# Shaping a nanobody against Methyltransferase-like 26 B

Our target was Methyltransferase-like 26 B from the zebrafish, Danio rerio. The site combined a few strand residues with loops carrying both hydrophobic and charged side chains.

The target sequence: MLLSPAAERSQGSLLSVIMEILKDQSHRELFGLELGSGTGQHVVHFAQEMPFVTWLPSDTKEESRNSIRAYIEATKAKTVLEPVHLDASEPWDKWAGLPQNSCDIILAINLLQYTPFSTAEGVFKGSGQILKQNGLLMTYGPYAINGTITPICNEQLDETLRQMNPEWGLPDIDVLRQLAFSNGMRMERMIEMPESNKCLVFRKL

The starting nanobody: QLQLVESGGGLVQAGGSMRLSCAASRNIIPLILGWHRQAPGKQRELVAKIQINVPSYADSVKGRFTISRDNTKNTVYLQMNSLKVEDTAVYYCAAYRLRTEQYYWGQGTQVTVSS

Predicted starting complex, target first:
């Protein structure tokens, strides 16, 4: 069972946002996909607090999937499916066998910053196919806006990420907005979050 | 009100093949689907299960049976190859809903393997 202090710090504020954007749908059984679930701390927390959502966690790394399984067992989370391998940079027909128009919500928490831009392209292209009409994609993390990164700690993070891998870094919200539009989605909300992070909420039209 | 309806059972000679199908009345994506079987005088046992695209199998059928699903048709399949007389049983389609911890069962279909 892996521990992420960052996930532990962010889970409460993320839960509040997700509960708000889903508030009018708690009478239905919803299906959610998490891309890049990492340790599994977020998805089990969300499942415990939102029992009307059944979550499919996913990650490319076997170590991460083992951690997710351990969190499911330790917390006895009832509405979390076994994690699947899923590389979001691949075409949507390789997204775990999910059909078009099957998901109510897709989450990408701290994913786009630690992956090449081809992953962002895949996330929006795949989400545009896999989401139901009026379904939501939420991305979370630090961002650039129109080529500018603020505050200084975000600028330093961007530099650190690019040193780890030159294809990594803080994605630009204006670029993501265009990606969303190109894939039949509209950015509906930009929500300020603690530690100079943001939630971006995209709706499939 | 999830309903499951099996089809495809019948009589087959040992070494033969058979495919079972199970149609669900509702969306199966959030469900864990499976096949169980019950031989005469025996307890019902899990044969195979599948979550999204990840299957698992009882040891007695590994390498011979394949479970799959078509989420667009709300259907789950069991391909049975190299059948043995001991595979003779009533086969039940099952769905498990995590949120309520409830199993849903089909009516069963008889598979008889003759030597």
């Amino acid at each position: 069972m892996l521990l992420s202090p960052a996930a532990e710090r962010s889970q409460g504020s993320l839960l509040s946002v997700i509960m708000e954007i889903l508030k009018d749908q708690s009478h239905r059984e919803l299906f959610g996909l998490e891309l890049g679930s990492g340790t599994g701390q977020h998805v089990v927390h969300f499942a415990q607090e939102m029992p009307f959502v059944t979550w499919l966690p996913s990650d490319t790394k076997e170590e991460s999937r083992n951690s997710i399984r351990a969190y499911i067992e330790a917390t006895k989370a009832k509405t979390v499916l076994e994690p699947v391998h899923l590389d979001a940079s691949e075409p949507w027909d390789k997204w775990a066998g999910l059909p078009q128009n099957s998901c109510d919500i897709i989450l990408a928490i701290n994913l786009l910053q630690y992956t090449p831009f081809s992953t962002a392209e895949g996330v929006f292209k795949g989400s545009g196919q896999i989401l139901k009409q009026n379904g939501l994609l939420m991305t979370y993390g630090p961002y650039a806006i129109n080529g500018t990164i603020t505050p200084i700690c975000n600028e330093q993070l961007d530099e650190t990420l690019r040193q780890m891998n030159p294809e990594w870094g803080l994605p630009d919200i204006d670029v993501l907005r265009q990606l969303a539009f190109s894939n039949g989605m509209r950015m509906e909300r930009m929500i300020e979050m603690p530690e100079s992070n943001k939630c971006l909420v995209f709706r499939k039209l | 009100q999830l309903q499951l309806v099996e089809s495809g059972g019948g009589l087959v000679q040992a070494g033969g093949s058979m495919r079972l199908s199970c149609a669900a009345s509702r969306n199966i994506i959030p469900l864990i689907l499976g096949w169980h079987r019950q031989a005469p005088g025996k307890q019902r046992e899990l044969v195979a299960k599948i979550q999204i695209n990840v299957p698992s199998y009882a040891d007695s059928v590994k390498g011979r049976f394949t479970i799959s699903r078509d989420n667009t048709k709300n259907t789950v399949y069991l391909q049975m190859n190299s059948l043995k007389v001991e595979d003779t049983a009533v086969y039940y389609c099952a769905a498990y809903r995590l949120r309520t911890e409830q199993y849903y069962w089909g009516q069963g279909t008889q598979v008889t393997v003759s030597s």

Numbering runs sequentially along each chain, without an antibody scheme. Every structure and change in binding here was predicted, not measured.

In the starting model, the binder's CDR1 loop lay against target Phe31, Thr54 and Pro99. CDR2 met target Leu56, Leu81, Glu82, Ala96 and Leu98, while CDR3 reached target Glu29, Lys78, Thr79 and Leu81.

## Trial 1: Q51V/R99M

The Q51V/R99M variant, modelled with the target, seemed no different as a binder, so the starting design stayed. In CDR2, valine kept glutamine's contacts with target Leu81 and Glu82 but lost its hydrogen bond to the Glu82 backbone. In CDR3, methionine kept arginine's contact with target Thr79 and added Glu29, Phe52 and Val53. Gains and losses may have cancelled.

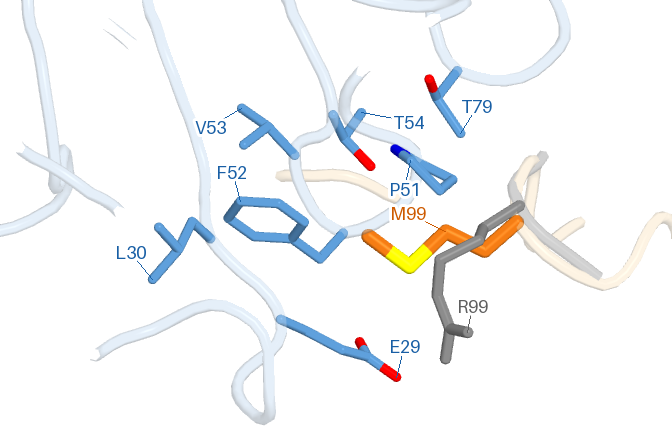
R99M, with the old side chain gray, the new one orange, and target residues including Glu29, Phe52 and Thr79 blue. Here and below, any dashes link polar atoms that lie close in one sampled model; the text goes by what most predictions agree on, which may be fewer bonds.

## Trial 2: L98R/R99G

The sequence containing L98R/R99G was predicted to bind more loosely and was set aside. In CDR3, Leu98 had rested against target Leu81, and Arg99 against target Thr79. The variant could not be placed reliably, so neither its new contacts nor each edit's share of the loss could be established.

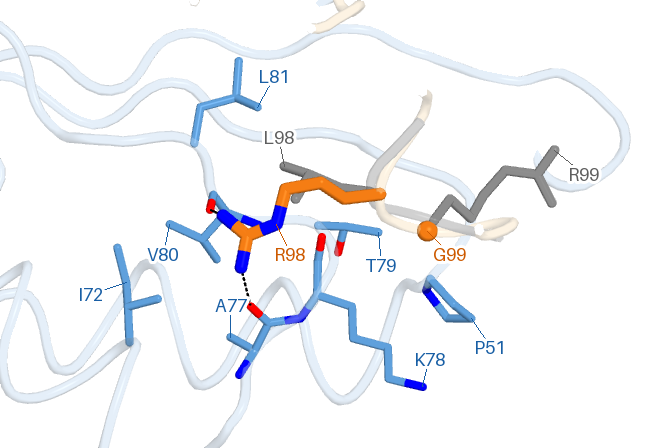
L98R/R99G, shown with target Lys78, Thr79 and Leu81.

## Trial 3: E101G

Next came E101G, which was predicted to bind more weakly than the best design so far and was dropped. Glu101 in CDR3 had formed a salt bridge with target Lys78, something glycine cannot do. Losing that charge pair may have mattered in this version of the loop, though no dependable model showed it.

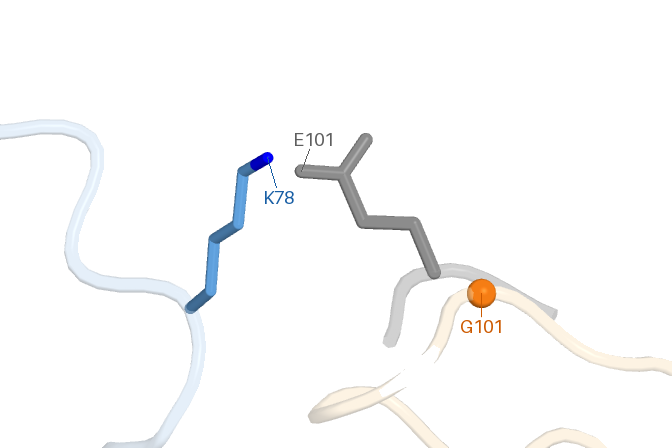
E101G, shown with target Lys78.

## Trial 4: L98P

The L98P variant's predicted affinity increased, making it the best design so far. Leucine had leaned on target Leu81, whereas proline only grazed target Lys78, Thr79 and Leu81. Next door, binder Arg99 gained a contact with target Pro51. Proline restricts the backbone, so the benefit may have come from the shape of CDR3 more than from direct packing.

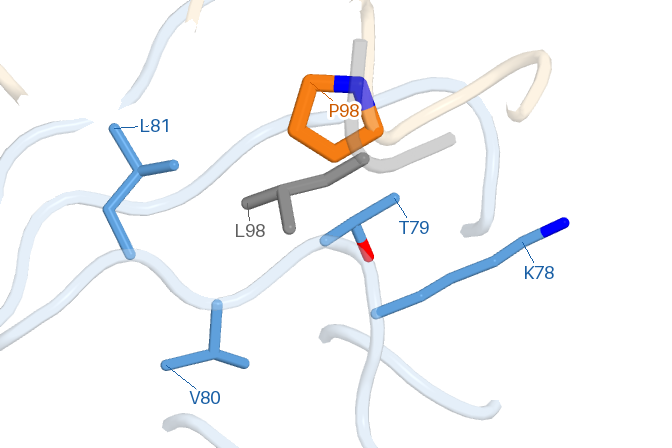
L98P, shown with target Lys78, Thr79 and Leu81.

## Trial 5: Q51H

The computed effect of Q51H was strongly unfavorable for binding, and glutamine stayed. Binder Gln51 had touched target Leu81 and Glu82 and hydrogen-bonded to the latter's backbone. Histidine gave no trustworthy pose; perhaps its rigid ring could not fit where a flexible chain had.

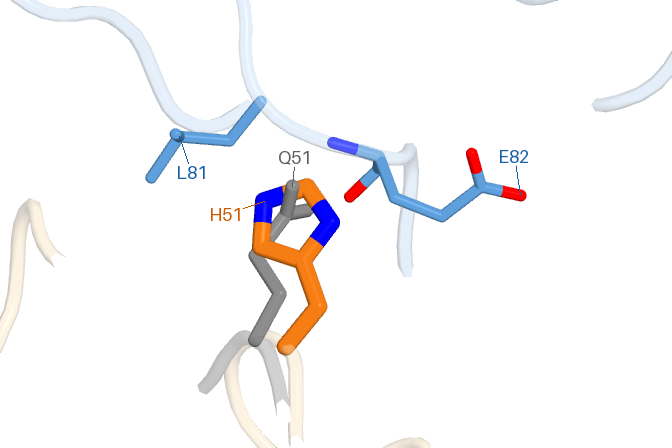
Q51H, shown with target Leu81 and Glu82.

## Trial 6: I52W

When binding was computed for I52W, the variant bound less strongly than the best design so far and was dropped. Ile52 in CDR2 had nestled against target Leu56, Leu81 and Ala96. Tryptophan is also hydrophobic but may have been too bulky for that patch, although its placement remained uncertain.

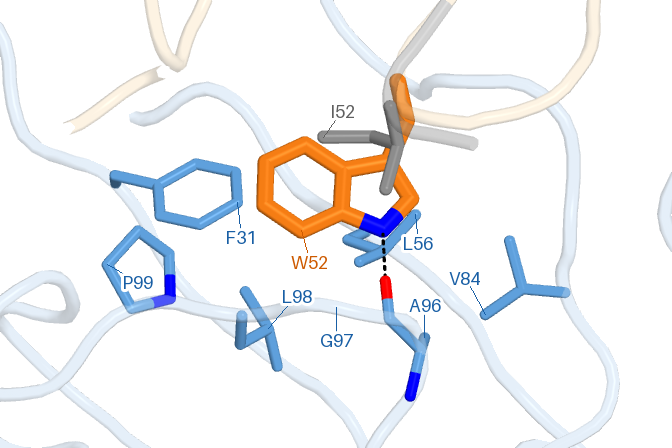
I52W, shown with target Leu56, Val84 and Ala96.

## Trial 7: Q51D

Modelled in complex with the target, the Q51D variant seemed a much weaker binder, so glutamine stayed again. No reliable structure showed what became of the contacts with target Leu81 and Glu82. Aspartate would bring a negative charge near Glu82 and could not donate a hydrogen bond, making repulsion and poorly satisfied polar groups plausible costs.

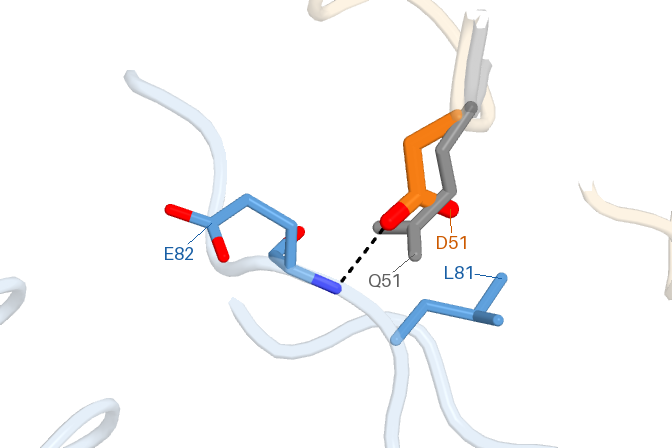
Q51D, shown with target Leu81 and Glu82.

## Trial 8: N53V

The sequence containing N53V was predicted to bind with about the same tightness and was not kept. In CDR2, asparagine had touched target Ala96, and valine reached Val84 as well. Binder Val54 picked up target Glu82, but binder Arg99 lost its packing against target Pro51 and Thr79, possibly offsetting those gains.

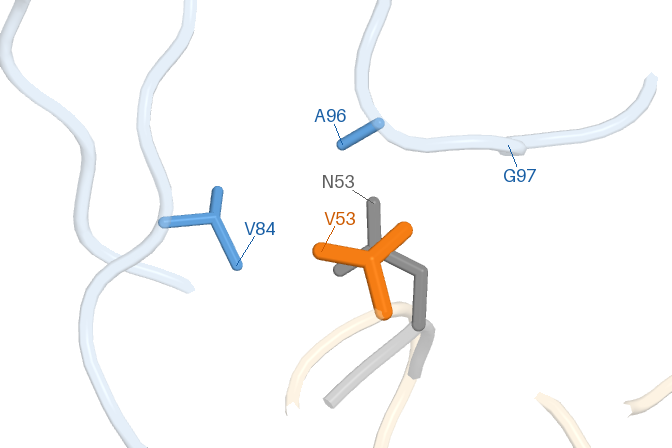
N53V, shown with target Val84, Ala96 and Gly97.

## Trial 9: I28V/R99Y

Next came I28V/R99Y, which was predicted to bind more strongly than the best design so far and replaced it. Position 28 in CDR1 made no lasting target contact before or after. In CDR3, tyrosine kept arginine's packing against target Glu29, Pro51 and Phe52, while giving up the Thr79 contact, a salt bridge to Glu29 and a backbone hydrogen bond to Lys78. An aromatic ring may have suited the proline and phenylalanine, but neither edit could be credited alone.

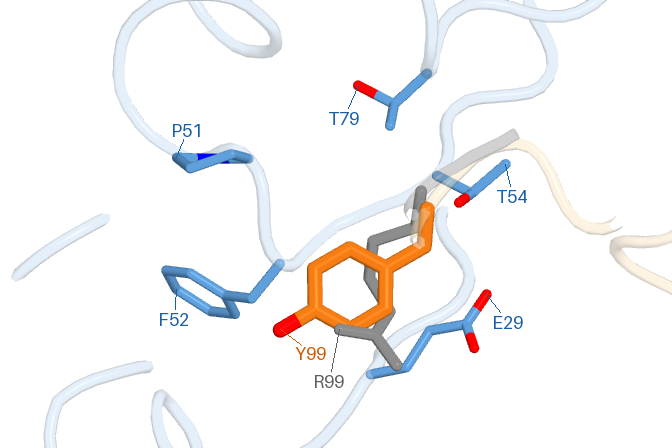
R99Y, shown with target Glu29, Pro51 and Phe52.

## Trial 10: Y99S/E101G

The Y99S/E101G variant's predicted affinity was roughly maintained, and neither edit was kept. Serine lost tyrosine's contacts with target Pro51 and Phe52 but hydrogen-bonded to Glu29, while glycine lost the salt bridge to target Lys78. Elsewhere, binder Ile32 replaced Ile52 against target Leu81, and binder Arg97 and Pro98 gained packing on target Glu29 and Thr79, respectively. E101G alone had hurt earlier, so this altered loop may have compensated.

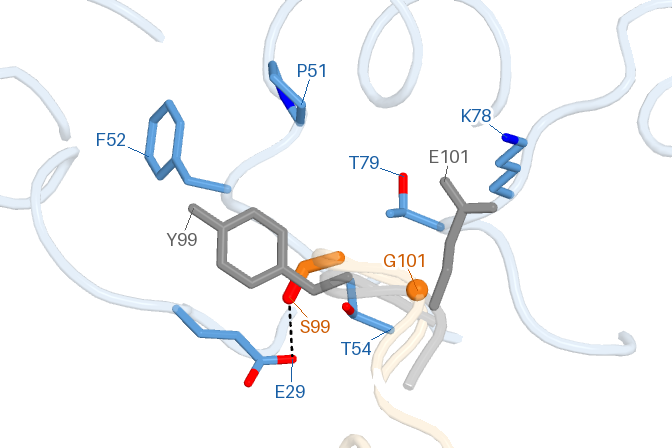
Y99S/E101G, shown with target Glu29, Pro51, Phe52 and Lys78.

## Trial 11: Q51G

The computed effect of Q51G was strongly favorable for binding, and this became the best design so far. Glycine gave up glutamine's packing and hydrogen bond, holding no steady contact of its own. But consider what happened around it: binder Ile32 gained target Leu81, binder Asn53 gained target Val84, and binder Val54 gained target Glu82, although binder Ile52 lost target Ala96. Removing the side chain may have given CDR2 the room or flexibility to settle differently.

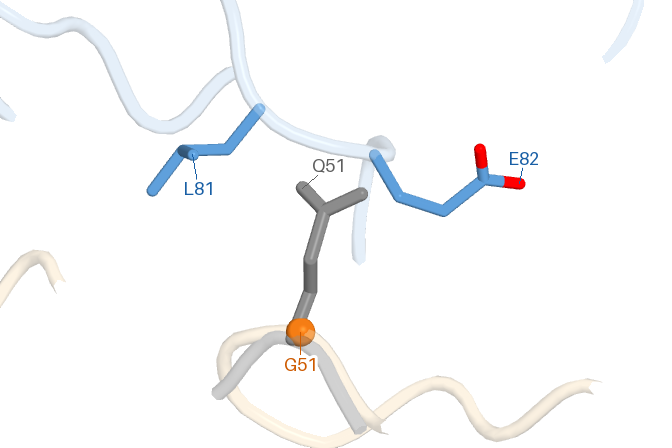
Q51G, shown with target Leu81 and Glu82.

## Trial 12: Y99W

When binding was computed for Y99W, the variant bound far less strongly than the best design so far, so tyrosine stayed. Binder Tyr99 had lain against target Glu29, Pro51 and Phe52. Tryptophan yielded no convincing complex; its larger double ring may have exceeded the available space.

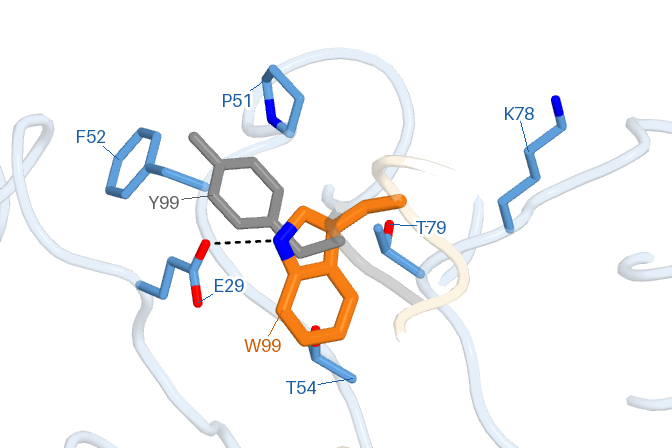
Y99W, shown with target Glu29, Pro51 and Phe52.

## Trial 13: N53V

The N53V variant, modelled with the target in this newer background, seemed a much weaker binder and was dropped. Valine touched target Val84 and Ala96 just as asparagine had. However, the binder's framework Asn71 lost its hydrogen bond to the target Gly97 backbone, and binder Ile32 and Arg97 lost packing on target Leu81 and Glu29, respectively. The same edit had been neutral in trial 8, suggesting that its cost depended on the edits accepted since.

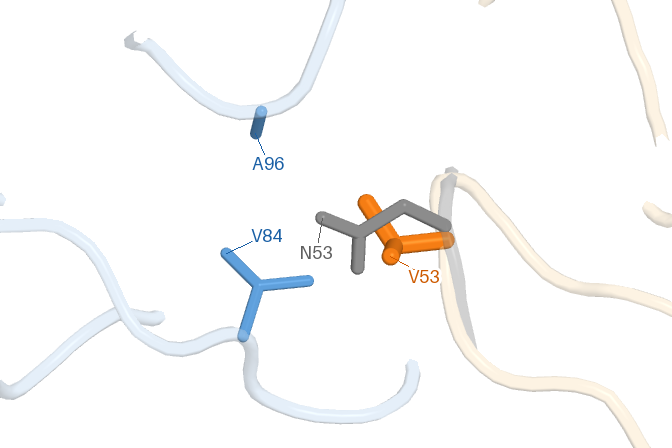
N53V, shown with target Val84 and Ala96.

## Trial 14: V54M

The sequence containing V54M was predicted to bind more loosely and was set aside. Both side chains at this CDR2 position touched target Glu82. Binder Ile52 gained target Ala96 and Leu98, while binder Arg97 lost packing on target Glu29. These contacts did not clearly explain the decline.

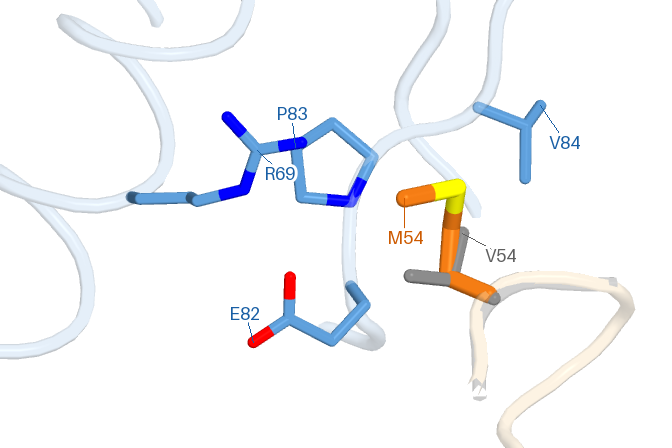
V54M, shown with target Glu82, Pro83 and Val84.

## Trial 15: N53V/Y99R

Next came N53V/Y99R, which was predicted to bind far more weakly than the best design so far and was discarded. Arginine kept tyrosine's partners and added a salt bridge to target Glu29 and a backbone hydrogen bond to target Lys78. Valine kept asparagine's partners, but binder Ile32's packing and Asn71's hydrogen bond disappeared again. The resemblance to trial 13 suggested that N53V could account for the loss.

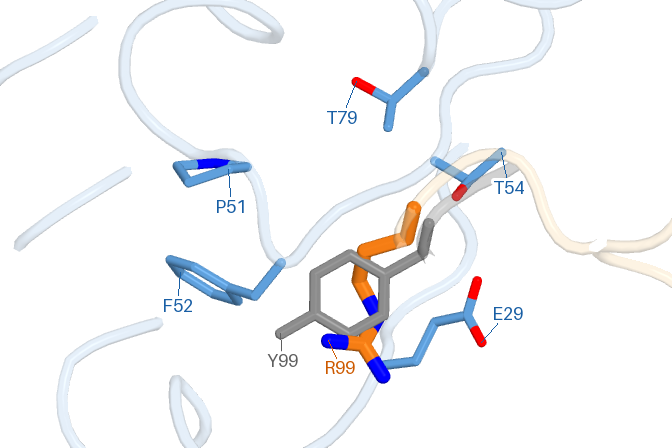
Y99R, shown with target Glu29, Pro51 and Phe52.

## Trial 16: E101Q

The E101Q variant's predicted affinity decreased, so glutamate stayed in CDR3. Glutamine still lay against target Lys78, but a neutral hydrogen bond replaced the salt bridge. Because the two side chains are similar in size, the charge probably helped in this setting.

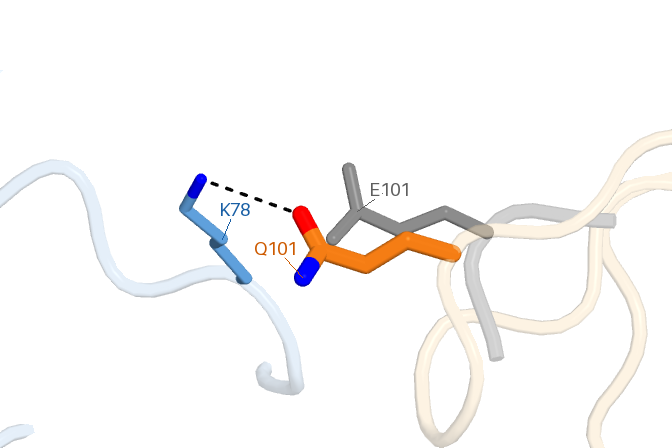
E101Q, shown with target Lys78.

## The overall best design and what the target wanted

The overall best design came from trial 11 and carried I28V/Q51G/L98P/R99Y. It was predicted to bind far better than the start.

Its sequence: QLQLVESGGGLVQAGGSMRLSCAASRNVIPLILGWHRQAPGKQRELVAKIGINVPSYADSVKGRFTISRDNTKNTVYLQMNSLKVEDTAVYYCAAYRPYTEQYYWGQGTQVTVSS

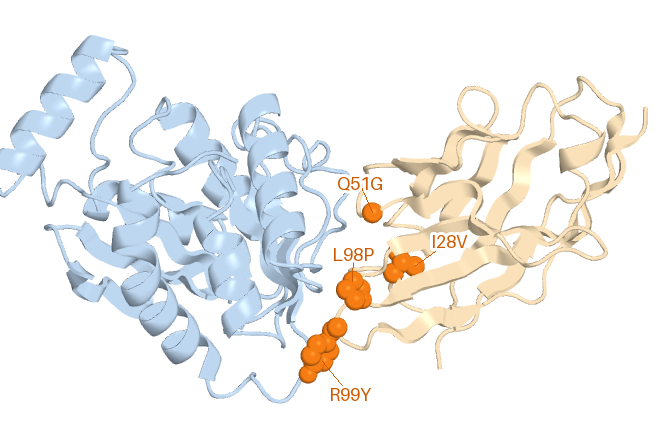
The whole final complex, with the target pale blue, the binder pale orange and the side chains that differ from the start as orange spheres.

So what did this target want? In CDR2, the predictions favored glycine at 51, a moderately sized hydrophobic Ile52 against target Leu56 and Leu81, a small polar Asn53 beside target Val84 and Ala96, and a compact Val54 against target Glu82.

In CDR3, they favored proline at 98 and a negative Glu101 facing target Lys78, though that charge proved dispensable alongside Y99S. Binder Tyr99, which arrived together with I28V, covered target Pro51 and Phe52.

Several positions carried contacts without ever being edited. Nonpolar Ile29, Pro30 and Ile32 in CDR1 covered target Phe31, Thr54, Leu81 and Pro99. Binder Arg97 paired with target Glu29, and framework Asn71 hydrogen-bonded to the target Gly97 backbone.

On the binder, the predictions argued against histidine or aspartate at 51, tryptophan at 52 or 99, methionine at 54, and valine at 53 once the accepted edits were all in place.